# Side-chain changes in a minibinder directed at a cytochrome c domain

The target was a cytochrome c domain-containing protein from Bacillaceae, and the binder was a helical miniprotein of 92 residues. Every structure and binding outcome described here was predicted by computation, and none was measured.

Target sequence: MKKKLLGVLFGASLVLAACGGDGDSTETSSGGVDPEKIVTNKCTSCHGGNLEGGMGPALKNIGAELSKDQILETIQNGKGQMPPGLIKGEEAEAVAEWLSNKK

Starting binder sequence: SRLERRFLRMLDEMADFMSPEDRREMIRLMRNVMRRRTQRSFRRFLAFVINFFSDQLERLQEKGKEGRRELRRLKRHQRRMMNFIPELFQSQ

A model of the two together, with the target as the first chain:
Amino acid sequence: MKKKLLGVLFGASLVLAACGGDGDSTETSSGGVDPEKIVTNKCTSCHGGNLEGGMGPALKNIGAELSKDQILETIQNGKGQMPPGLIKGEEAEAVAEWLSNKK
Amino acid sequence: SRLERRFLRMLDEMADFMSPEDRREMIRLMRNVMRRRTQRSFRRFLAFVINFFSDQLERLQEKGKEGRRELRRLKRHQRRMMNFIPELFQSQ
């Protein structure tokens, strides 16, 4: 029974705007892109568990030094020993945005 | 070499997280780093290691509390591997 959500969504689709547009947006971590989880799984091994630095430079204040677009370009193209393309597409954009807010 | 033997021991200790194919590829890439000593070979090895651990972390995270002990153990292996990797770079 996928139950709970199918039933609620049928009801909510008629009043959907109040709650509903649903499923995809309000829980950024459950059905969509979760940049904090991606960073934890792909970045902290080199950049530190609190992004304080390790093999790679610290990221915990990177938003004060680089824009979202500069961070995204680094993720996409790599830099030095950092491989390019570890994350792509909307995941790379979400991570770059998330890191850009770290000041 | 001593670095290779240490690397193989680390892989043996985490064998329950690795397919035979992933183990073979990781060893091949590590040996290529030792042989070639290029940024390209290092980037390829590092990318494989990052993606391997990321895939296993995600799988265990989806288990919730049932995967918690395995997740901690995997993170210990990841830290050990990440401390080892710079030694490959420094060995020449």

The site on the target combined a helical surface bearing Asn41, Lys42 and Ser45 with loop residues, chiefly Met55 and the stretch from Gly80 to Leu86. In the starting model, helix 3 of the binder ran from this stretch across to target Lys42 and Asn41, while helix 4 lay against target Ser45 and Met55. Each mutant was made from, and compared with, the best design available at that point, termed the baseline.

## L57T and M82G

The first mutant combined L57T in helix 3 with M82G in helix 4. Binder Leu57 had rested against target Asn41, and binder Met82 against target Ser45. The predicted outcome was a large loss of binding, and the starting design remained the baseline. The mutant could not be placed reliably on the target. Both changes removed nonpolar surface, and glycine may also have loosened helix 4, but their effects could not be separated.

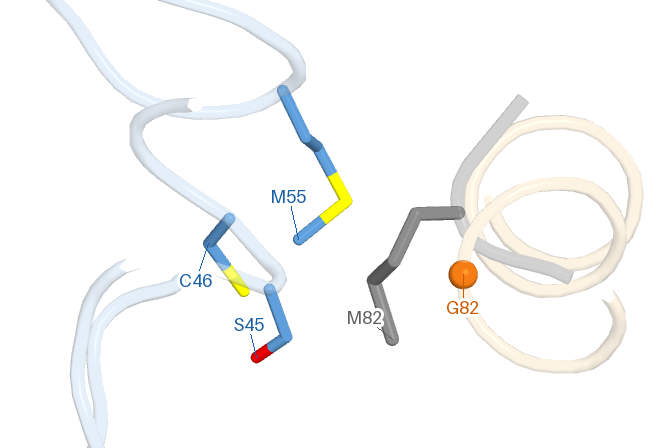
The binder's M82G change near target Ser45, Cys46 and Met55, with the old side chain in gray, the new residue in orange and the target residues in blue. Here and below, any dashes link polar atoms that lie close in one sampled model; a bond that most other predictions lack is treated as absent in the text.

## S54A and F89G

In helix 3, S54A replaced a serine lying against target Asn41 and Lys42, while in helix 4, F89G removed a ring that only grazed target Gln81. Evaluation of the model suggested better binding, and both changes were carried into a new baseline.

Ala54 kept both neighbours of the serine, and Gly89 made no lasting contact with the target. Elsewhere, binder Gln39 ceased to pack against target Gly80. Alanine favors a helix more than serine does and has no hydroxyl to strip of water on binding, which may have suited this position. Removal of the phenylalanine could also have contributed, since neither change was examined alone.

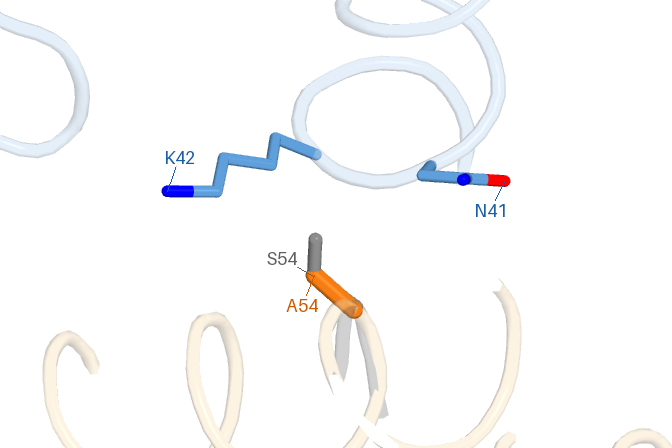
The binder's S54A change beside target Asn41 and Lys42.

## L57K

The L57K change put a charged side chain in place of the helix 3 leucine that touched target Asn41. When binding was modelled, the result was a loss relative to the baseline, and the leucine was retained. Lys57 still lay against Asn41, so no missing contact explained the result. Leucine probably offered a firmer nonpolar surface than the flexible lysine, whose charge may also have been unwelcome near target Lys42.

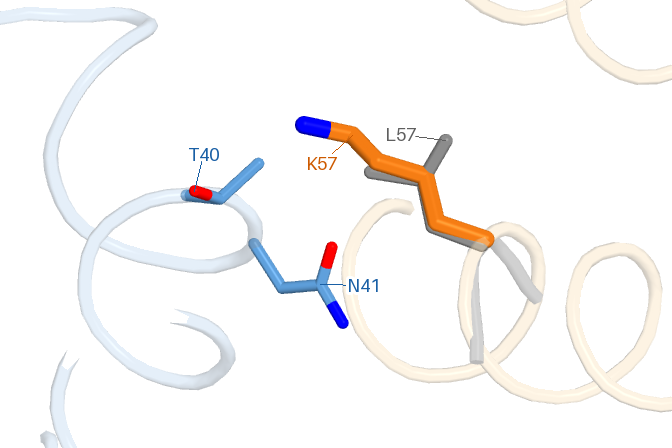
The binder's L57K change with target Thr40 and Asn41.

## A15S

Binder Ala15, in helix 1, had no persistent contact with the target, and A15S added a hydroxyl to it. The computed outcome was no real change in binding, so the baseline stood. Ser15 likewise stayed clear of the target, which suggested that a small polar substitution was tolerated at this distance from the interface.

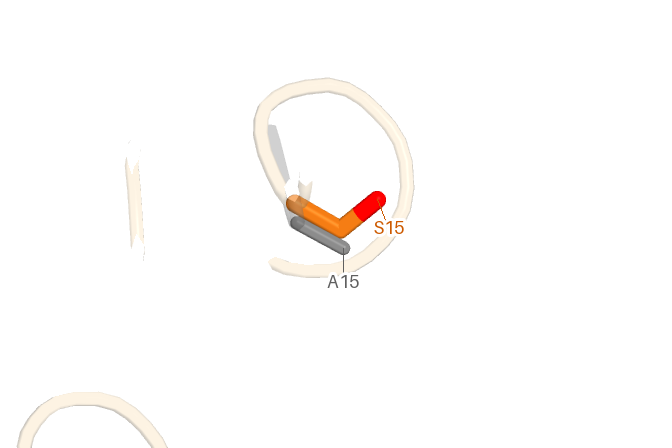
The binder's A15S change, with no target residue near enough to be drawn.

## R43K

The R43K change exchanged one positive side chain for another in helix 3. In the baseline, Arg43 formed a hydrogen bond to the backbone of target Gly80 and leaned on Pro83 and Pro84. The prediction suggested essentially unchanged binding, and the change was not adopted.

Lys43 preserved the hydrogen bond and the contact with target Pro83, and touched Gln81 in place of Pro84. Both residues carry a hydrogen-bond donor at the end of a long aliphatic stem, and this shared feature appeared sufficient for the target loop.

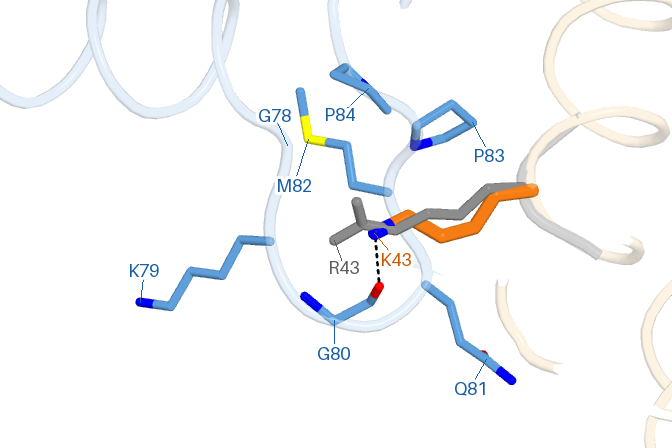
The binder's R43K change beside the target loop from Gly78 to Pro84.

## L46V

Binder Leu46, in helix 3, sat against the ring of target Pro83, and L46V shortened it by one carbon. Modelled binding for this mutant fell below that of the baseline, and the change was set aside. Val46 still reached Pro83. The shorter side chain may have covered the ring less closely, and valine, which branches next to the backbone, is also less suited to a helix.

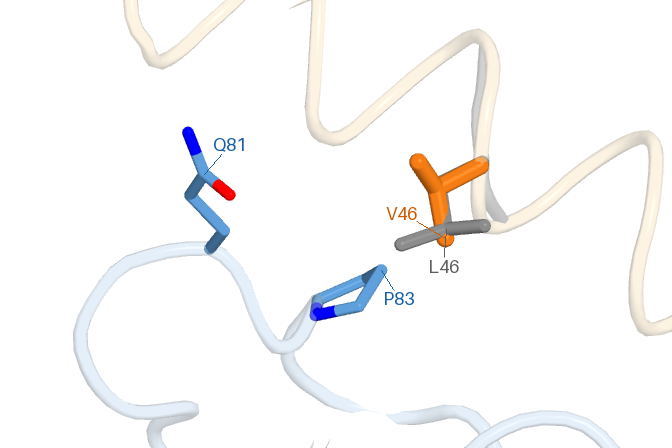
The binder's L46V change with target Gln81 and Pro83.

## R43Y and L46R

The same two binder positions were then altered together by R43Y and L46R. Arg43 had bonded to the backbone of target Gly80 and touched Pro83 and Pro84, while Leu46 had also met Pro83. The outcome was a large predicted loss of binding, and neither change was kept.

No dependable bound arrangement emerged. A rigid tyrosine may have been unable to reach the backbone as arginine and lysine had, and Arg46 would have brought a charge to a nonpolar contact. Either change, or both, could have been responsible.

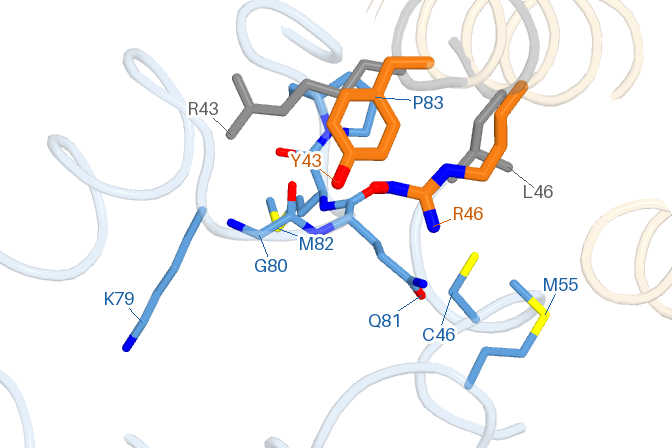
The binder's R43Y and L46R changes with target Cys46, Met55 and the loop from Lys79 to Pro83.

## Q78D

In helix 4, Q78D replaced a glutamine resting on target Ser45 with a shorter, negatively charged residue. The calculation pointed to much poorer binding, and Gln78 stayed in the baseline.

Asp78 nevertheless formed a hydrogen bond to Ser45, and binder Ile50 gained a contact with target Cys46, so the contacts did not account for the loss. Partial burial of a carboxylate, together with the low helix propensity of aspartate, may have cost more than the new bond returned.

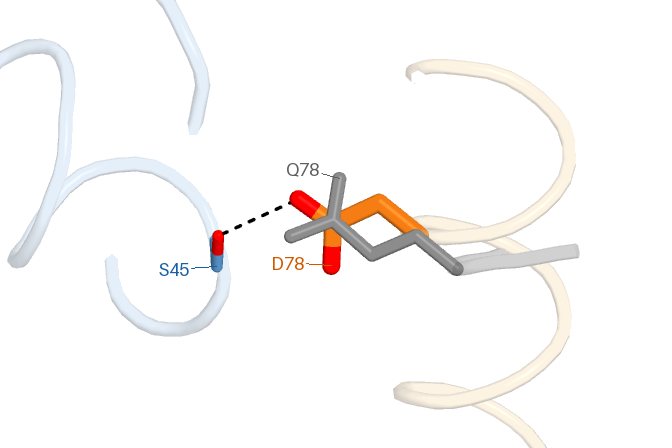
The binder's Q78D change next to target Ser45.

## R43L and I50H

This mutant carried R43L and I50H, both in helix 3. Binder Arg43 had engaged target Gly80, Pro83 and Pro84, and binder Ile50 had lain against target Lys42 and Leu86. When binding was modelled, the result was a large loss relative to the baseline, and the pair was discarded.

The position of the binder on the target was too uncertain for contacts to be assigned. A leucine side chain cannot donate the hydrogen bond to Gly80, and histidine is flatter and more polar than isoleucine, so both changes were plausible causes.

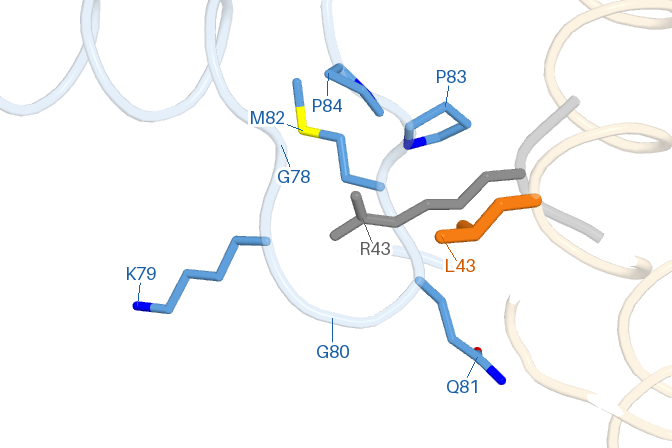
The binder's R43L change beside target residues Gly78 to Pro84.

## I50Q

The single change I50Q placed an amide where the binder's isoleucine had met target Lys42 and Leu86. Its computed outcome was a large loss of binding, which left the baseline as it was. Again the model gave no trustworthy placement, but here one change was enough to cause this. Ile50 probably supplied a hydrophobic bridge between Leu86 and the aliphatic part of Lys42. Such a role would also fit the loss in the mutant containing His50, although it did not show that R43L had been harmless.

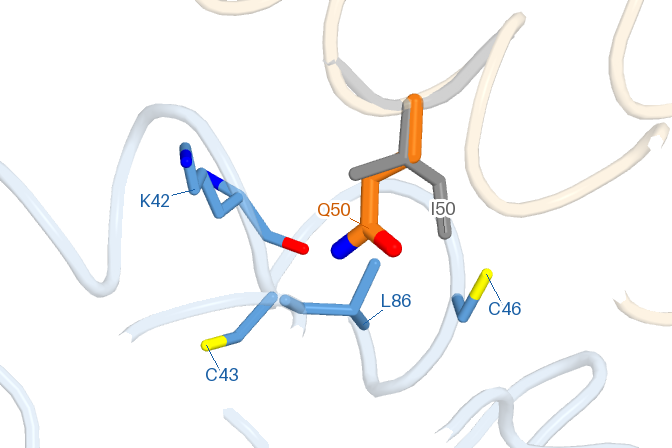
The binder's I50Q change, laid onto the earlier design's pose, with target Lys42, Cys43, Cys46 and Leu86.

## F42R and I85S

The changes F42R in helix 3 and I85S in helix 4 made two hydrophobic binder positions polar. Phe42 had lain against target Gln81, and Ile85 against target Met55. Assessment of the pair suggested much poorer binding, and neither was carried forward.

Arg42 only brushed Gln81, and Ser85 had no stable contact with the target. Weakened packing on both helices probably explained the loss, though the share due to each change was unresolved.

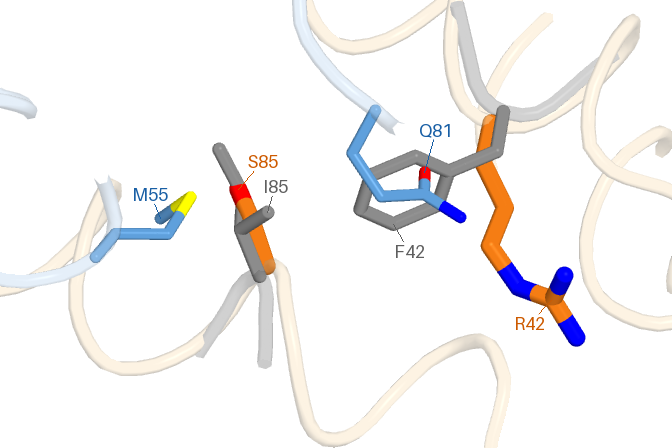
The binder's F42R and I85S changes with target Met55 and Gln81.

## P86Q

Binder Pro86 lay in helix 4 against target Met55, and P86Q replaced its ring with a flexible side chain. Predicted binding showed a gain over the baseline, and this mutant, which also held S54A and F89G, became the new baseline.

Gln86 maintained the contact with Met55. In helix 3, binder Gln39 once more packed against target Gly80, and binder Arg43 against target Gln81. Proline lacks the backbone amide hydrogen used in helical hydrogen bonding, so its replacement may have made helix 4 more regular and allowed helix 3 to settle against the target loop.

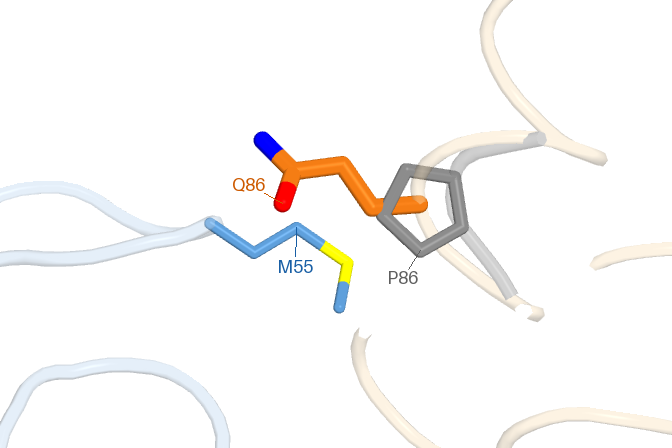
The binder's P86Q change beside target Met55.

## A54N

The A54N change introduced a larger, polar residue where binder Ala54 met target Asn41 and Lys42. The predicted outcome was a large loss of binding, and alanine was retained.

Asn54 touched Lys42 but no longer Asn41. Farther along helix 3, Gln39 lost its hydrogen bond to the backbone of target Gly80, and Arg43 parted from target Pro83 and Pro84. Since both serine and alanine had been accommodated, the likely difficulty was size: asparagine may have shifted the helix enough to disturb contacts several turns away.

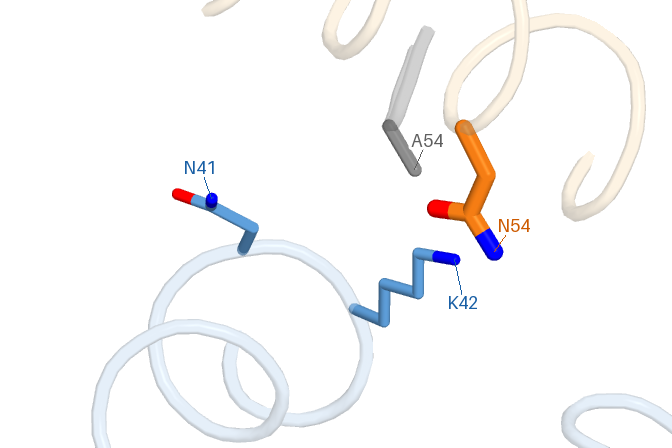
The binder's A54N change with target Asn41 and Lys42.

## A15S and L57K

The changes A15S and L57K were next combined on the baseline containing Gln86. Binder Ala15 had been away from the interface, and binder Leu57 had touched target Asn41. The model suggested poorer binding, and the baseline was kept. Ser15 remained out of contact, and Lys57 still met Asn41. Given the earlier results for each change alone, the lysine was the probable cause.

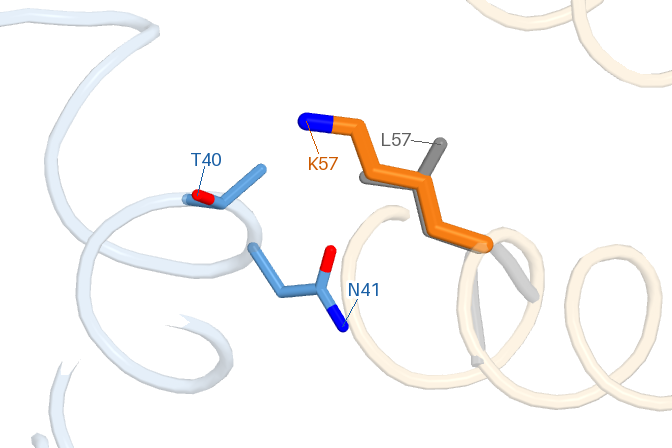
The L57K change of the double mutant near target Thr40 and Asn41.

## R37K

Binder Arg37 lay in a loop and made no sustained contact with the target, and R37K conserved its charge. When binding was computed, the result was approximate parity with the baseline, and the change was not taken up. Lys37 did not engage the target either, consistent with a position that contributed little to the interface directly.

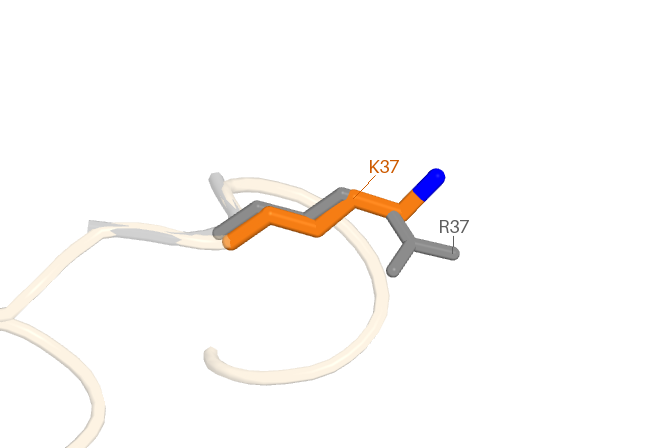
The binder's R37K change, with no target residue close enough to appear.

## F42A

The F42A change removed the helix 3 aromatic ring that rested on target Gln81. The modelled outcome was a loss of binding, and Phe42 was kept. Ala42 made no consistent contact with the target. Together with the marginal contact made earlier by arginine, this suggested that the broad face of the ring suited Gln81 better than a short or a flexible, charged side chain.

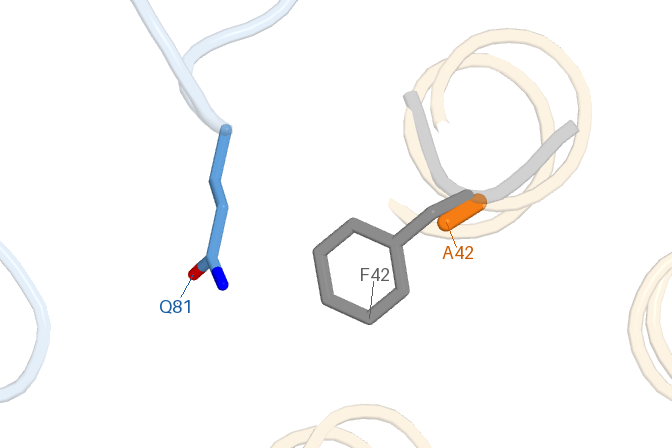
The binder's F42A change beside target Gln81.

## The design carrying S54A, P86Q and F89G

The best design overall carried S54A, P86Q and F89G. It was predicted to bind far better than the starting design, and its interface was modelled with confidence. Its steady contacts involved the same positions and partners as at the start, so the gain may have come from subtler differences in fit or helix stability.

Final binder sequence: SRLERRFLRMLDEMADFMSPEDRREMIRLMRNVMRRRTQRSFRRFLAFVINFFADQLERLQEKGKEGRRELRRLKRHQRRMMNFIQELGQSQ

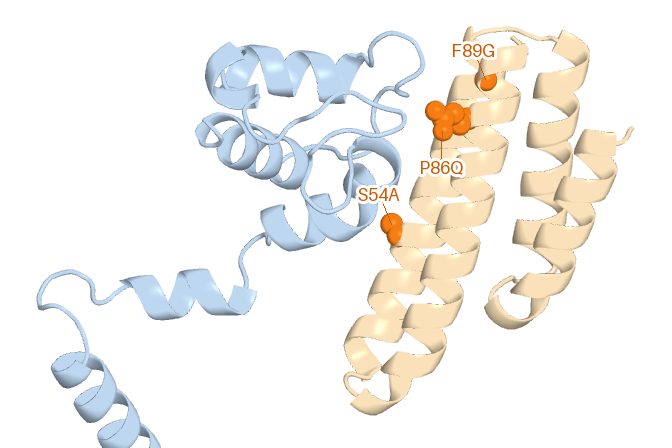
The whole final complex, with the target in pale blue, the binder in pale orange and the side chains that differ from the start as orange spheres.

## What the predictions favored

The predictions favored an interface carried mainly by binder helix 3. Against the target loop, they preferred an aromatic ring at binder position 42 for Gln81, a long donor such as arginine or lysine at 43 for the Gly80 backbone, and leucine over valine at 46 for Pro83. Toward the target's helical surface, they favored hydrophobic Ile50, a small residue such as alanine at 54, and leucine at 57. Binder Gln39, Asn51 and Gln61 formed hydrogen bonds to target Gly80, Lys42 and Asn41, respectively, and binder Ala47 touched target Pro83, but these positions were never varied.

On helix 4, the favored design placed neutral Gln78 and Met82 against target Ser45, and Ile85 and Gln86 against target Met55, with glutamine preferred to proline at 86. The evidence for binder Met82, Ile85 and Gly89 came only from paired changes. The models argued against polar or charged replacements at the hydrophobic contacts, shorter side chains at 42 and 46, added bulk at 54, and aspartate at 78, even though that residue offered a new hydrogen bond.